# Fitting a minibinder to a mixed polar and nonpolar face of a PDZ domain

The chemical problem at this site is that oily and charged groups lie side by side. A short target helix and its flanking loops mix aliphatic and aromatic side chains with lysines, glutamates and amides. A binder must cover the nonpolar surface without stranding polar groups that would otherwise be satisfied by water.

The target is a PDZ domain-containing protein from ray-finned fish (Actinopterygii), and the binder is a helical miniprotein of 67 residues. All structures and binding verdicts here come from computation, with no experimental measurement behind them.

Target sequence: SVAEDWIIARLQGGAPWGFTLQGGLEHGESLIISKVEEGGKADSLEQPLRVGDEIVIINDIELTGYRQEAIALIKGSYKTLQLTVRRYALAPFSKHEGLQAHSNINHKK

Starting binder: DEIEEILKPFASEEIIKKVDFDEIEKIVEELEEAKKKGEKALIELLKAGEDNEAFTLAYLAFRRKQQ

Each candidate is made from the best design so far, the current lead, and compared with it. Mutations always refer to the binder.

## The target helix and the Asn59 loop

The first candidate, A11E/D51W, is predicted to be severely damaging. Both positions lie in binder loops: Ala11 grazes target Tyr78 and Lys79, while Asp51 forms a salt bridge with target Lys75. The candidate cannot be docked reliably, so its contacts are unknown. Either an added charge at 11 or a bulky indole at 51 could be responsible.

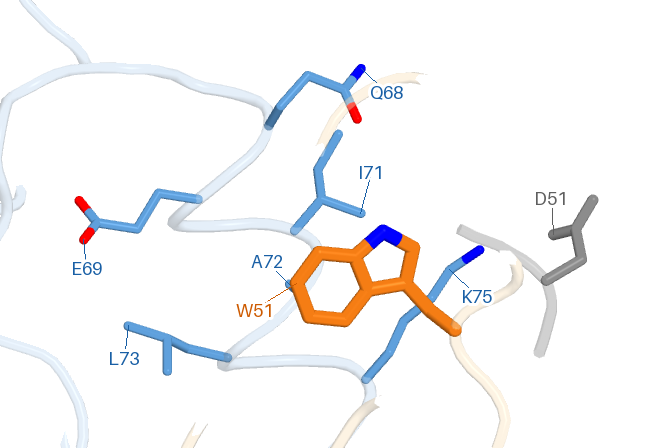
D51W overlaid on the earlier pose near target Gln68, Ala72 and Lys75, with the old side chain gray, the new one orange and target residues blue. Dashes in these pictures mark polar contacts in a single prediction; the text goes by what most predictions agree on, which may be fewer bonds.

K47H/R64Y is predicted to be tolerated, with no real gain. In binder helix 4, His47 keeps the lysine's contact with target Gln68 and adds a hydrogen bond, and binder Glu50 also bonds to Gln68. In helix 5, Tyr64 still rests against target Ile61 but loses the arginine's hydrogen bond to the target Asn59 backbone. Gains and losses may cancel, and the starting design remains the current lead.

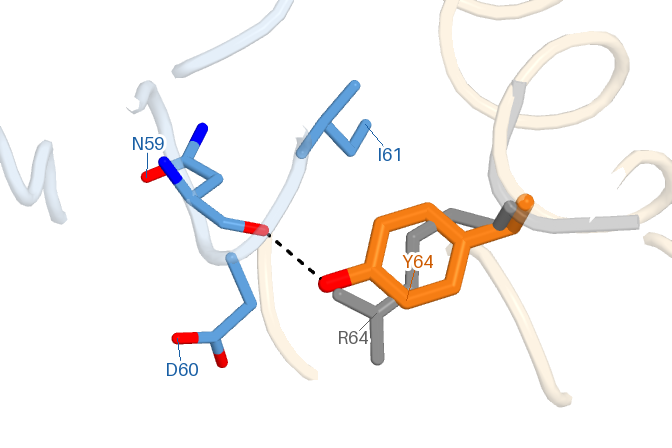
R64Y beside target Asn59, Asp60 and Ile61.

With Y59F/R64L, the modelled interface deteriorates sharply. Binder Tyr59, in helix 5, lies across target Glu69, Ala72 and Leu73 and hydrogen-bonds to Glu69. Phenylalanine lacks that hydroxyl, leucine cannot supply Arg64's hydrogen bond, and no dependable binding mode emerges. Since the previous candidate gave up the bond at 64 without harm, suspicion leans toward position 59, though neither mutation is isolated.

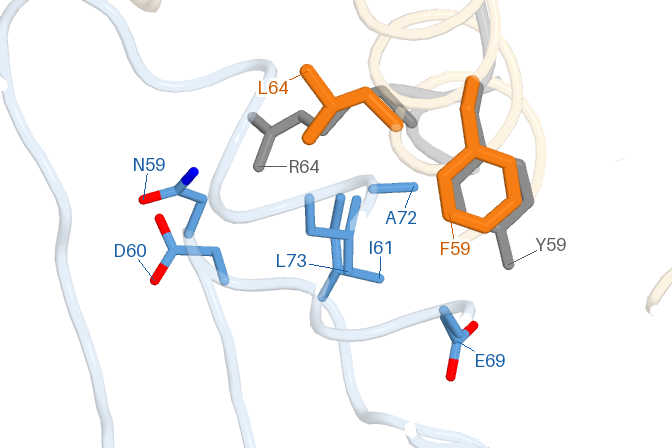
Y59F/R64L superimposed on the earlier pose, with target Asn59, Ile61, Glu69, Ala72 and Leu73.

## Target Tyr66 and the helix face

E39I is superior by the score and becomes the current lead. Position 39, in binder helix 4, touches target Tyr66 both before and after. An aliphatic side chain plausibly suits that aromatic ring better than a carboxylate, which is costly to shield from water. Binder Glu50 also gains its hydrogen bond to target Gln68, although that bond appeared with K47H/R64Y without a net benefit.

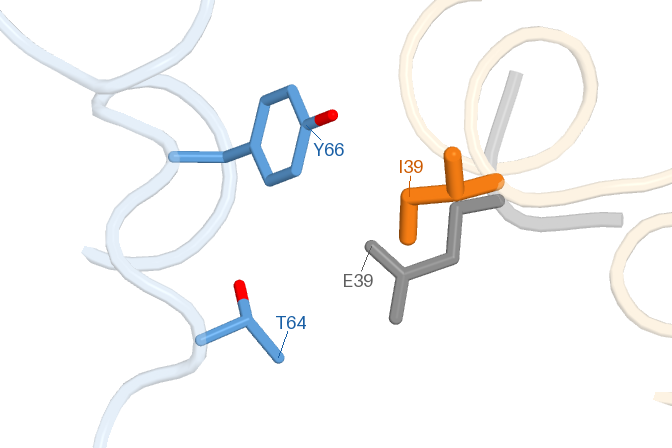
E39I next to target Thr64 and Tyr66.

The pair F10N/Y59H is predicted to be very harmful. Phe10, in binder helix 1, leans against target Asn59, and Tyr59 covers the target helix. Both replacements are smaller and more polar, and the model finds no convincing placement for the binder. Lost nonpolar coverage is a reasonable explanation, and histidine may be too short to reach target Glu69.

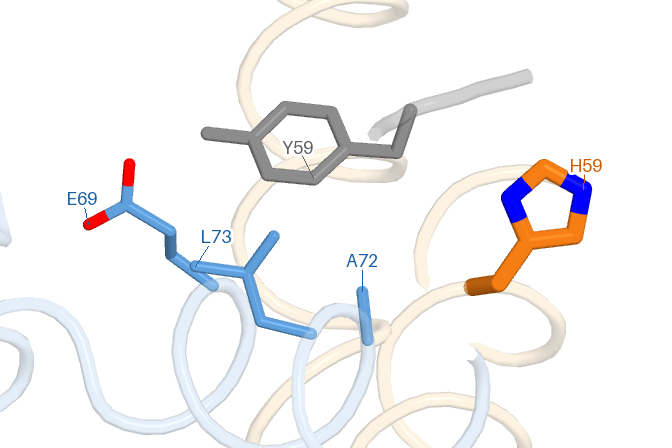
Y59H set onto the earlier pose beside target Glu69, Ala72 and Leu73.

L46Q/L57D is far inferior by the score. In the current lead, Leu46 of helix 4 sits against target Gln68 and Glu69, and Leu57 of helix 5 against target Tyr78. The candidate's docking is too uncertain to read. An amide and an acid probably fit poorly where leucines were sheltered, whether by the target or by the binder's own helices.

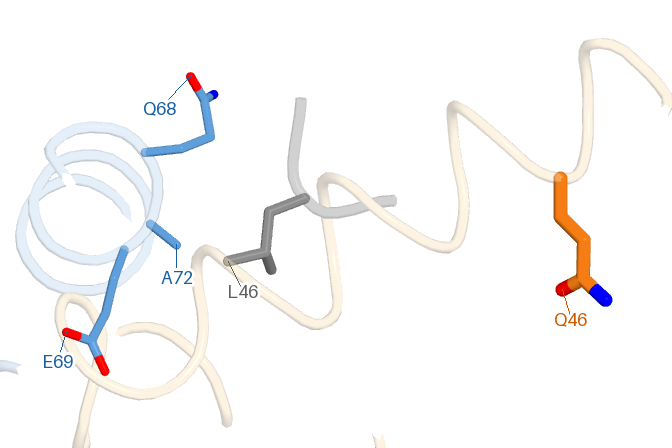
L46Q overlaid on the earlier pose near target Gln68, Glu69 and Ala72.

When the same positions change to L46F/L57A, the modelled interface again deteriorates greatly, leaving no trustworthy complex. Both replacements are nonpolar, so hydrophobicity alone seems insufficient. Phenylalanine may crowd the space by target Gln68 and Glu69, or alanine may leave a gap beside target Tyr78. The current lead keeps both leucines.

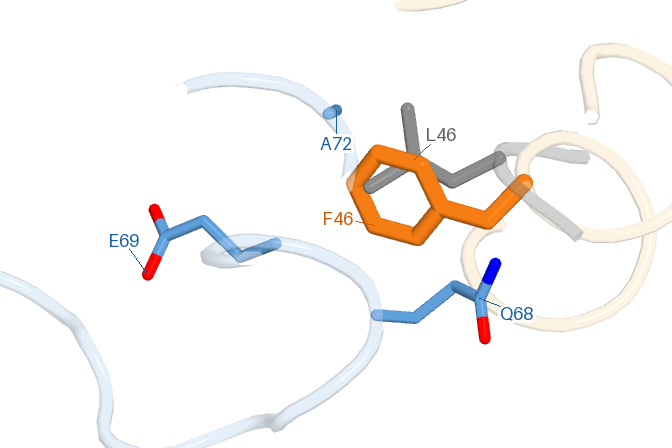
L46F superimposed on the earlier pose with target Gln68, Glu69 and Ala72.

## The polar rim at target Lys75, Lys79 and Gln68

D51E is predicted to be harmless, but brings no advantage and is not kept. The longer acid loses the salt bridge to target Lys75 and finds no lasting partner, while binder Leu46 shifts its contact from target Glu69 to Ala72. The bridge thus looks dispensable, perhaps because binder Glu50 also pairs with Lys75. Its loss alone is unlikely to explain the A11E/D51W result.

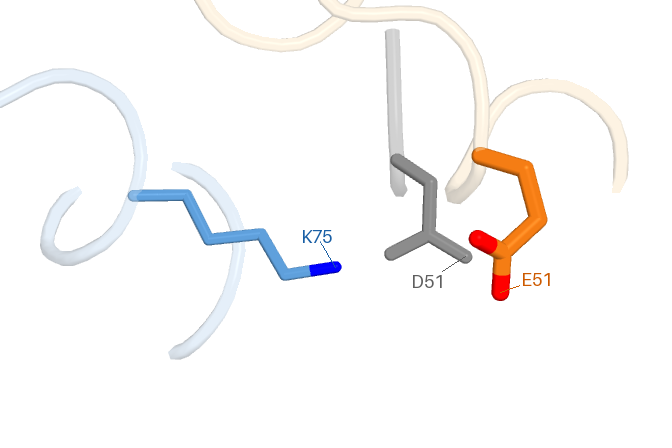
D51E beside target Lys75.

S12A proves inferior by the score. Ser12, in the loop after binder helix 1, only brushes target Tyr78 and Lys79, whereas alanine makes firmer contact with Lys79. The contacts do not explain the decline. Serine often stabilizes the start of a helix with its hydroxyl, so the cost could lie within the binder.

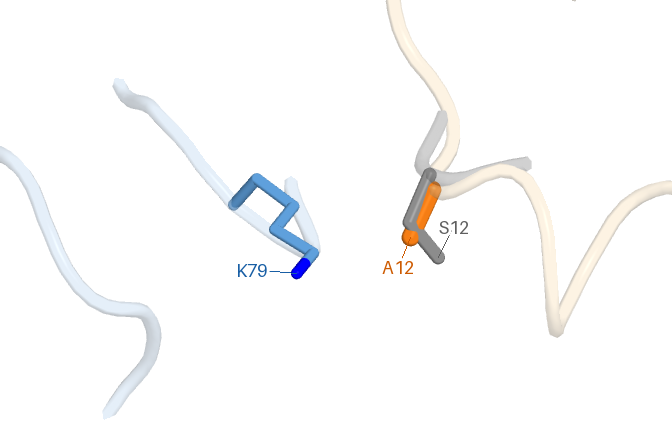
S12A next to target Lys79.

K47E leaves the modelled interface essentially unchanged. Glutamate lies against target Gln68 just as lysine does. Reversing a charge next to a neutral amide seems to matter little, and the current lead retains Lys47.

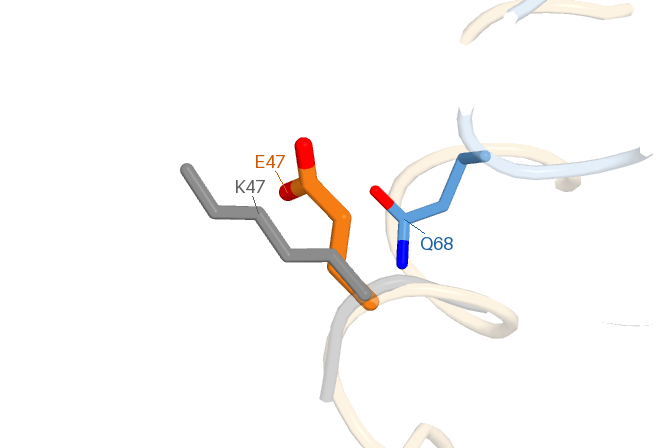
K47E beside target Gln68.

## The loop around target Tyr78 and Lys79

With K8E/T56N, the modelled interface improves, and both mutations join E39I in the current lead. In binder helix 1, Lys8 hardly reaches target Lys79, whereas Glu8 makes a backbone hydrogen bond to it. Binder Pro9 gains a backbone bond to target Thr80, and binder Phe10 regains a main-chain bond to Lys79 seen in the starting design. In helix 5, Asn56 touches target Lys75 as threonine did. Removing repulsion between the lysines may let helix 1 settle closer, but the credit cannot be divided between the mutations.

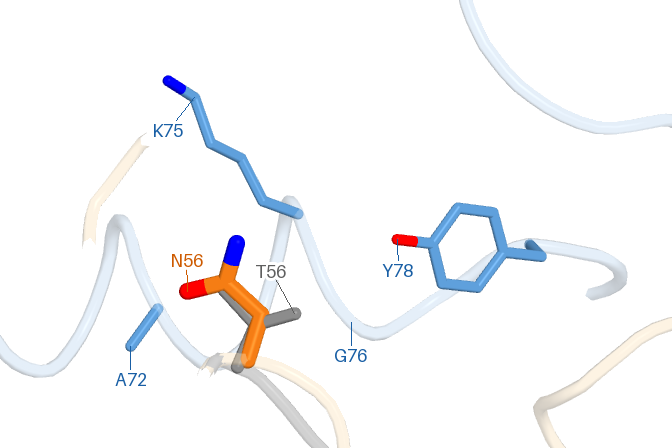
T56N among target Ala72, Lys75, Gly76 and Tyr78.

F10Y is predicted to be tolerated, without a gain that would carry it forward. Tyrosine preserves the contact with target Asn59 and the main-chain bonds to target Tyr78 and Lys79, as suits a change that only adds a hydroxyl. Binder Asn56 now touches target Ala72, but binder Pro9 loses its bond to Thr80 and binder Glu53 its packing against Tyr78.

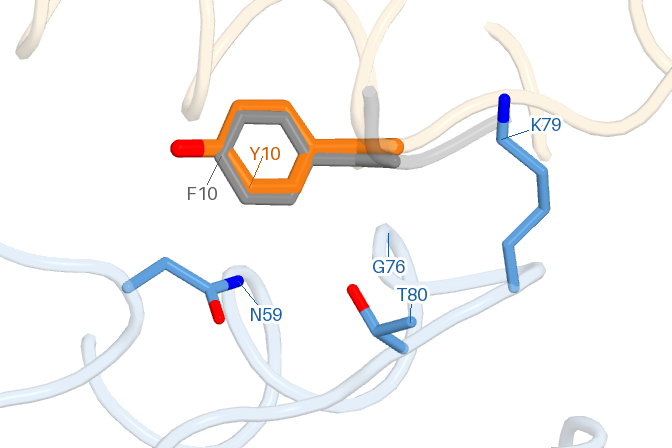
F10Y with target Asn59, Gly76, Lys79 and Thr80.

A11D/L46Y is predicted to be highly damaging. The binder adopts a different pose, in which Asp11 has no steady partner. Tyr46 abandons leucine's place by target Gln68 and Glu69, instead touching target Tyr78 and bonding to the Gly76 backbone. A new hydrogen bond need not mean a better interface. The ring may not fit the original pose, but an acid at 11 also featured in an earlier poor candidate, so both remain suspects.

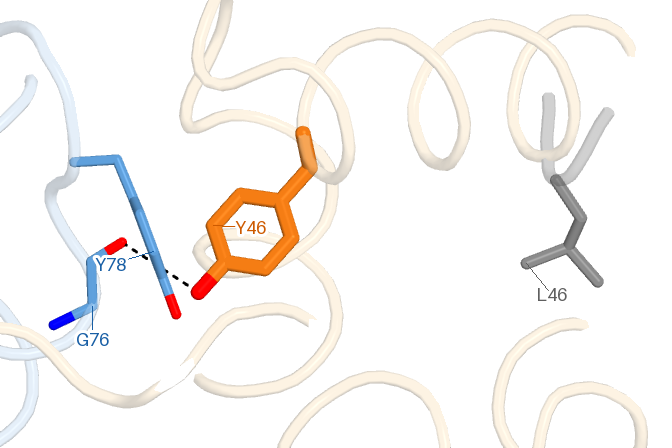
L46Y near target Gly76 and Tyr78, with the old binder laid onto the new pose.

F10Y/S12P ranks far lower, markedly inferior by the score, and yields no credible docking. Because F10Y alone is tolerated on this same lead, proline is the likely cause. It removes Ser12's hydroxyl, as alanine did, and also restricts the backbone close to where binder residue 10 pairs with target Tyr78 and Lys79.

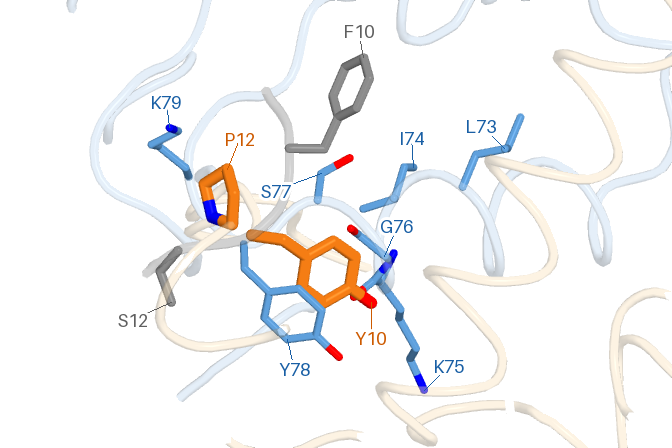
F10Y/S12P overlaid on the earlier pose beside the target stretch from Leu73 to Lys79.

P9Y is predicted to be harmful. Binder Pro9 makes a backbone bond to target Thr80, while Tyr9 holds no persistent contact. The losses spread: binder Phe10 gives up its main-chain bonds to target Tyr78 and Lys79, and binder Arg64 its bond to target Asn59. Proline's rigidity probably holds the end of helix 1 in a shape that suits the target backbone.

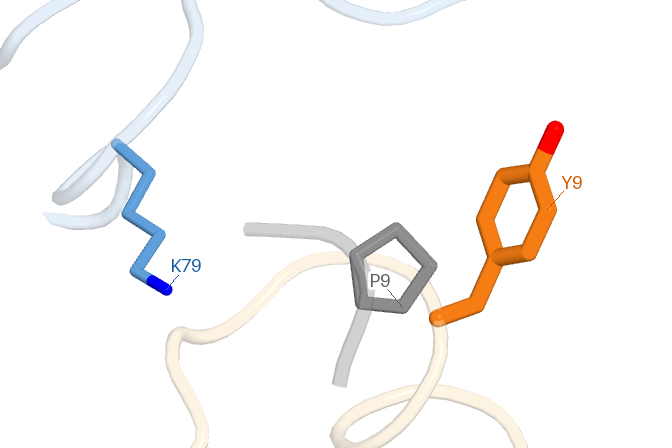
P9Y next to target Lys79.

## The two flanks of the target helix

F10Y/R64K is predicted to be advantageous and becomes the current lead. Tyr10 keeps phenylalanine's contacts, and Lys64, like arginine, touches target Ile61 and bonds to the target Asn59 backbone. The new feature is a salt bridge from binder Glu8 to target Lys79. F10Y alone made no difference, so the gain seems to need Lys64, by itself or together with tyrosine. The local contacts do not reveal why.

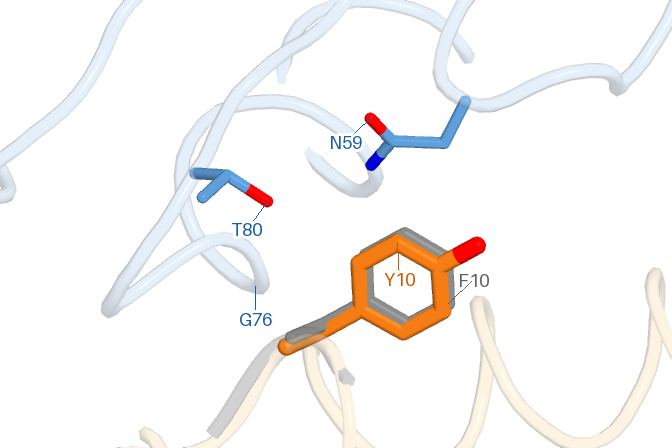
F10Y beside target Asn59, Gly76 and Thr80.

K47E/L60I scores level with the current lead and is predicted to be harmless. Glu47 maintains the contact with target Gln68. In binder helix 5, Ile60 keeps leucine's contact with target Leu73 and also reaches Gly76. This nonpolar patch appears to accept either isomer, and neither mutation is adopted.

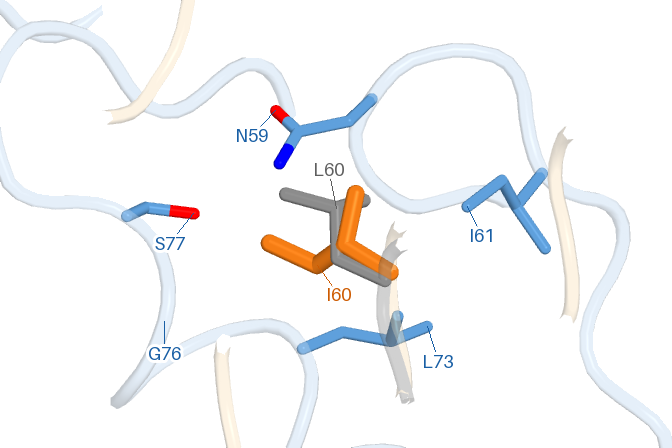
L60I among target Asn59, Ile61, Leu73, Gly76 and Ser77.

K47E alone, now on the updated lead, is again predicted to be tolerated without benefit. Glu47 still meets target Gln68, although binder Ile43 loses its contact with that residue. Position 47 again looks indifferent to charge, and lysine stays.

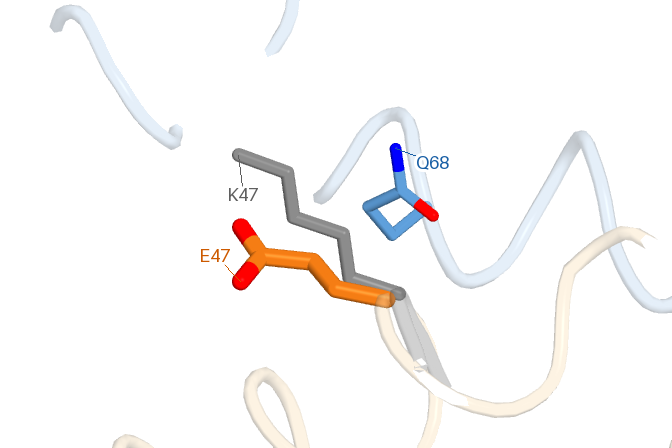
K47E with target Gln68.

## What this target wants

The best design overall carries K8E/F10Y/E39I/T56N/R64K. It is far superior to the starting binder by the score, and its interface is predicted with confidence.

Final binder: DEIEEILEPYASEEIIKKVDFDEIEKIVEELEEAKKKGIKALIELLKAGEDNEAFNLAYLAFRKKQQ

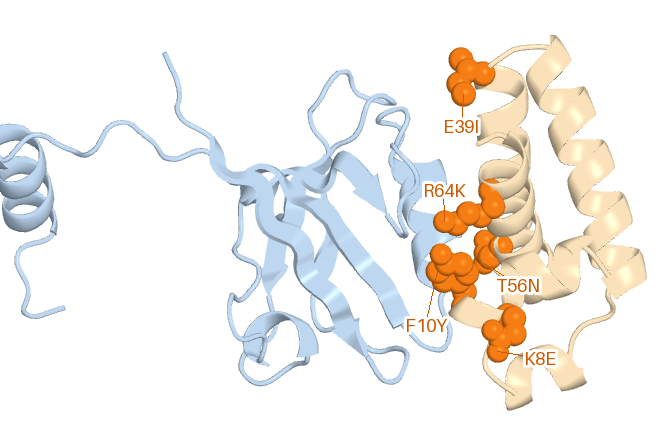
The whole final complex, with the target pale blue, the binder pale orange and side chains that differ from the start as orange spheres.

The predictions favor nonpolar coverage of the target helix and its neighboring tyrosines. On the binder, that means isoleucine at 39 and 43 against target Tyr66, Leu46 against Gln68 and Glu69, Leu57 against Tyr78, and leucine or isoleucine at 60 against Leu73. Binder Tyr59 suits its place by both covering the helix and bonding to target Glu69. The case for Leu46, Leu57 and Tyr59 rests on paired mutations, while Ile43 is never varied.

At the edges, the models favor backbone pairing with target Tyr78 and Lys79, supported by binder Pro9, an aromatic residue at 10 and Ser12. Binder Glu8 complements target Lys79 and is adopted together with Asn56. Binder Lys64, adopted with Tyr10, meets target Asn59 and Ile61, while the unchanged binder Glu50 and Arg63 pair with target Lys75 and Glu69. Binder position 47 accepts either charge, and 51 either acid.

The predictions argue against replacing Pro9 with tyrosine or Ser12 with alanine or proline. Less certainly, they warn against acids at 11, tryptophan at 51, polar or aromatic residues at 46, small or charged residues at 57, asparagine at 10, and giving up Tyr59.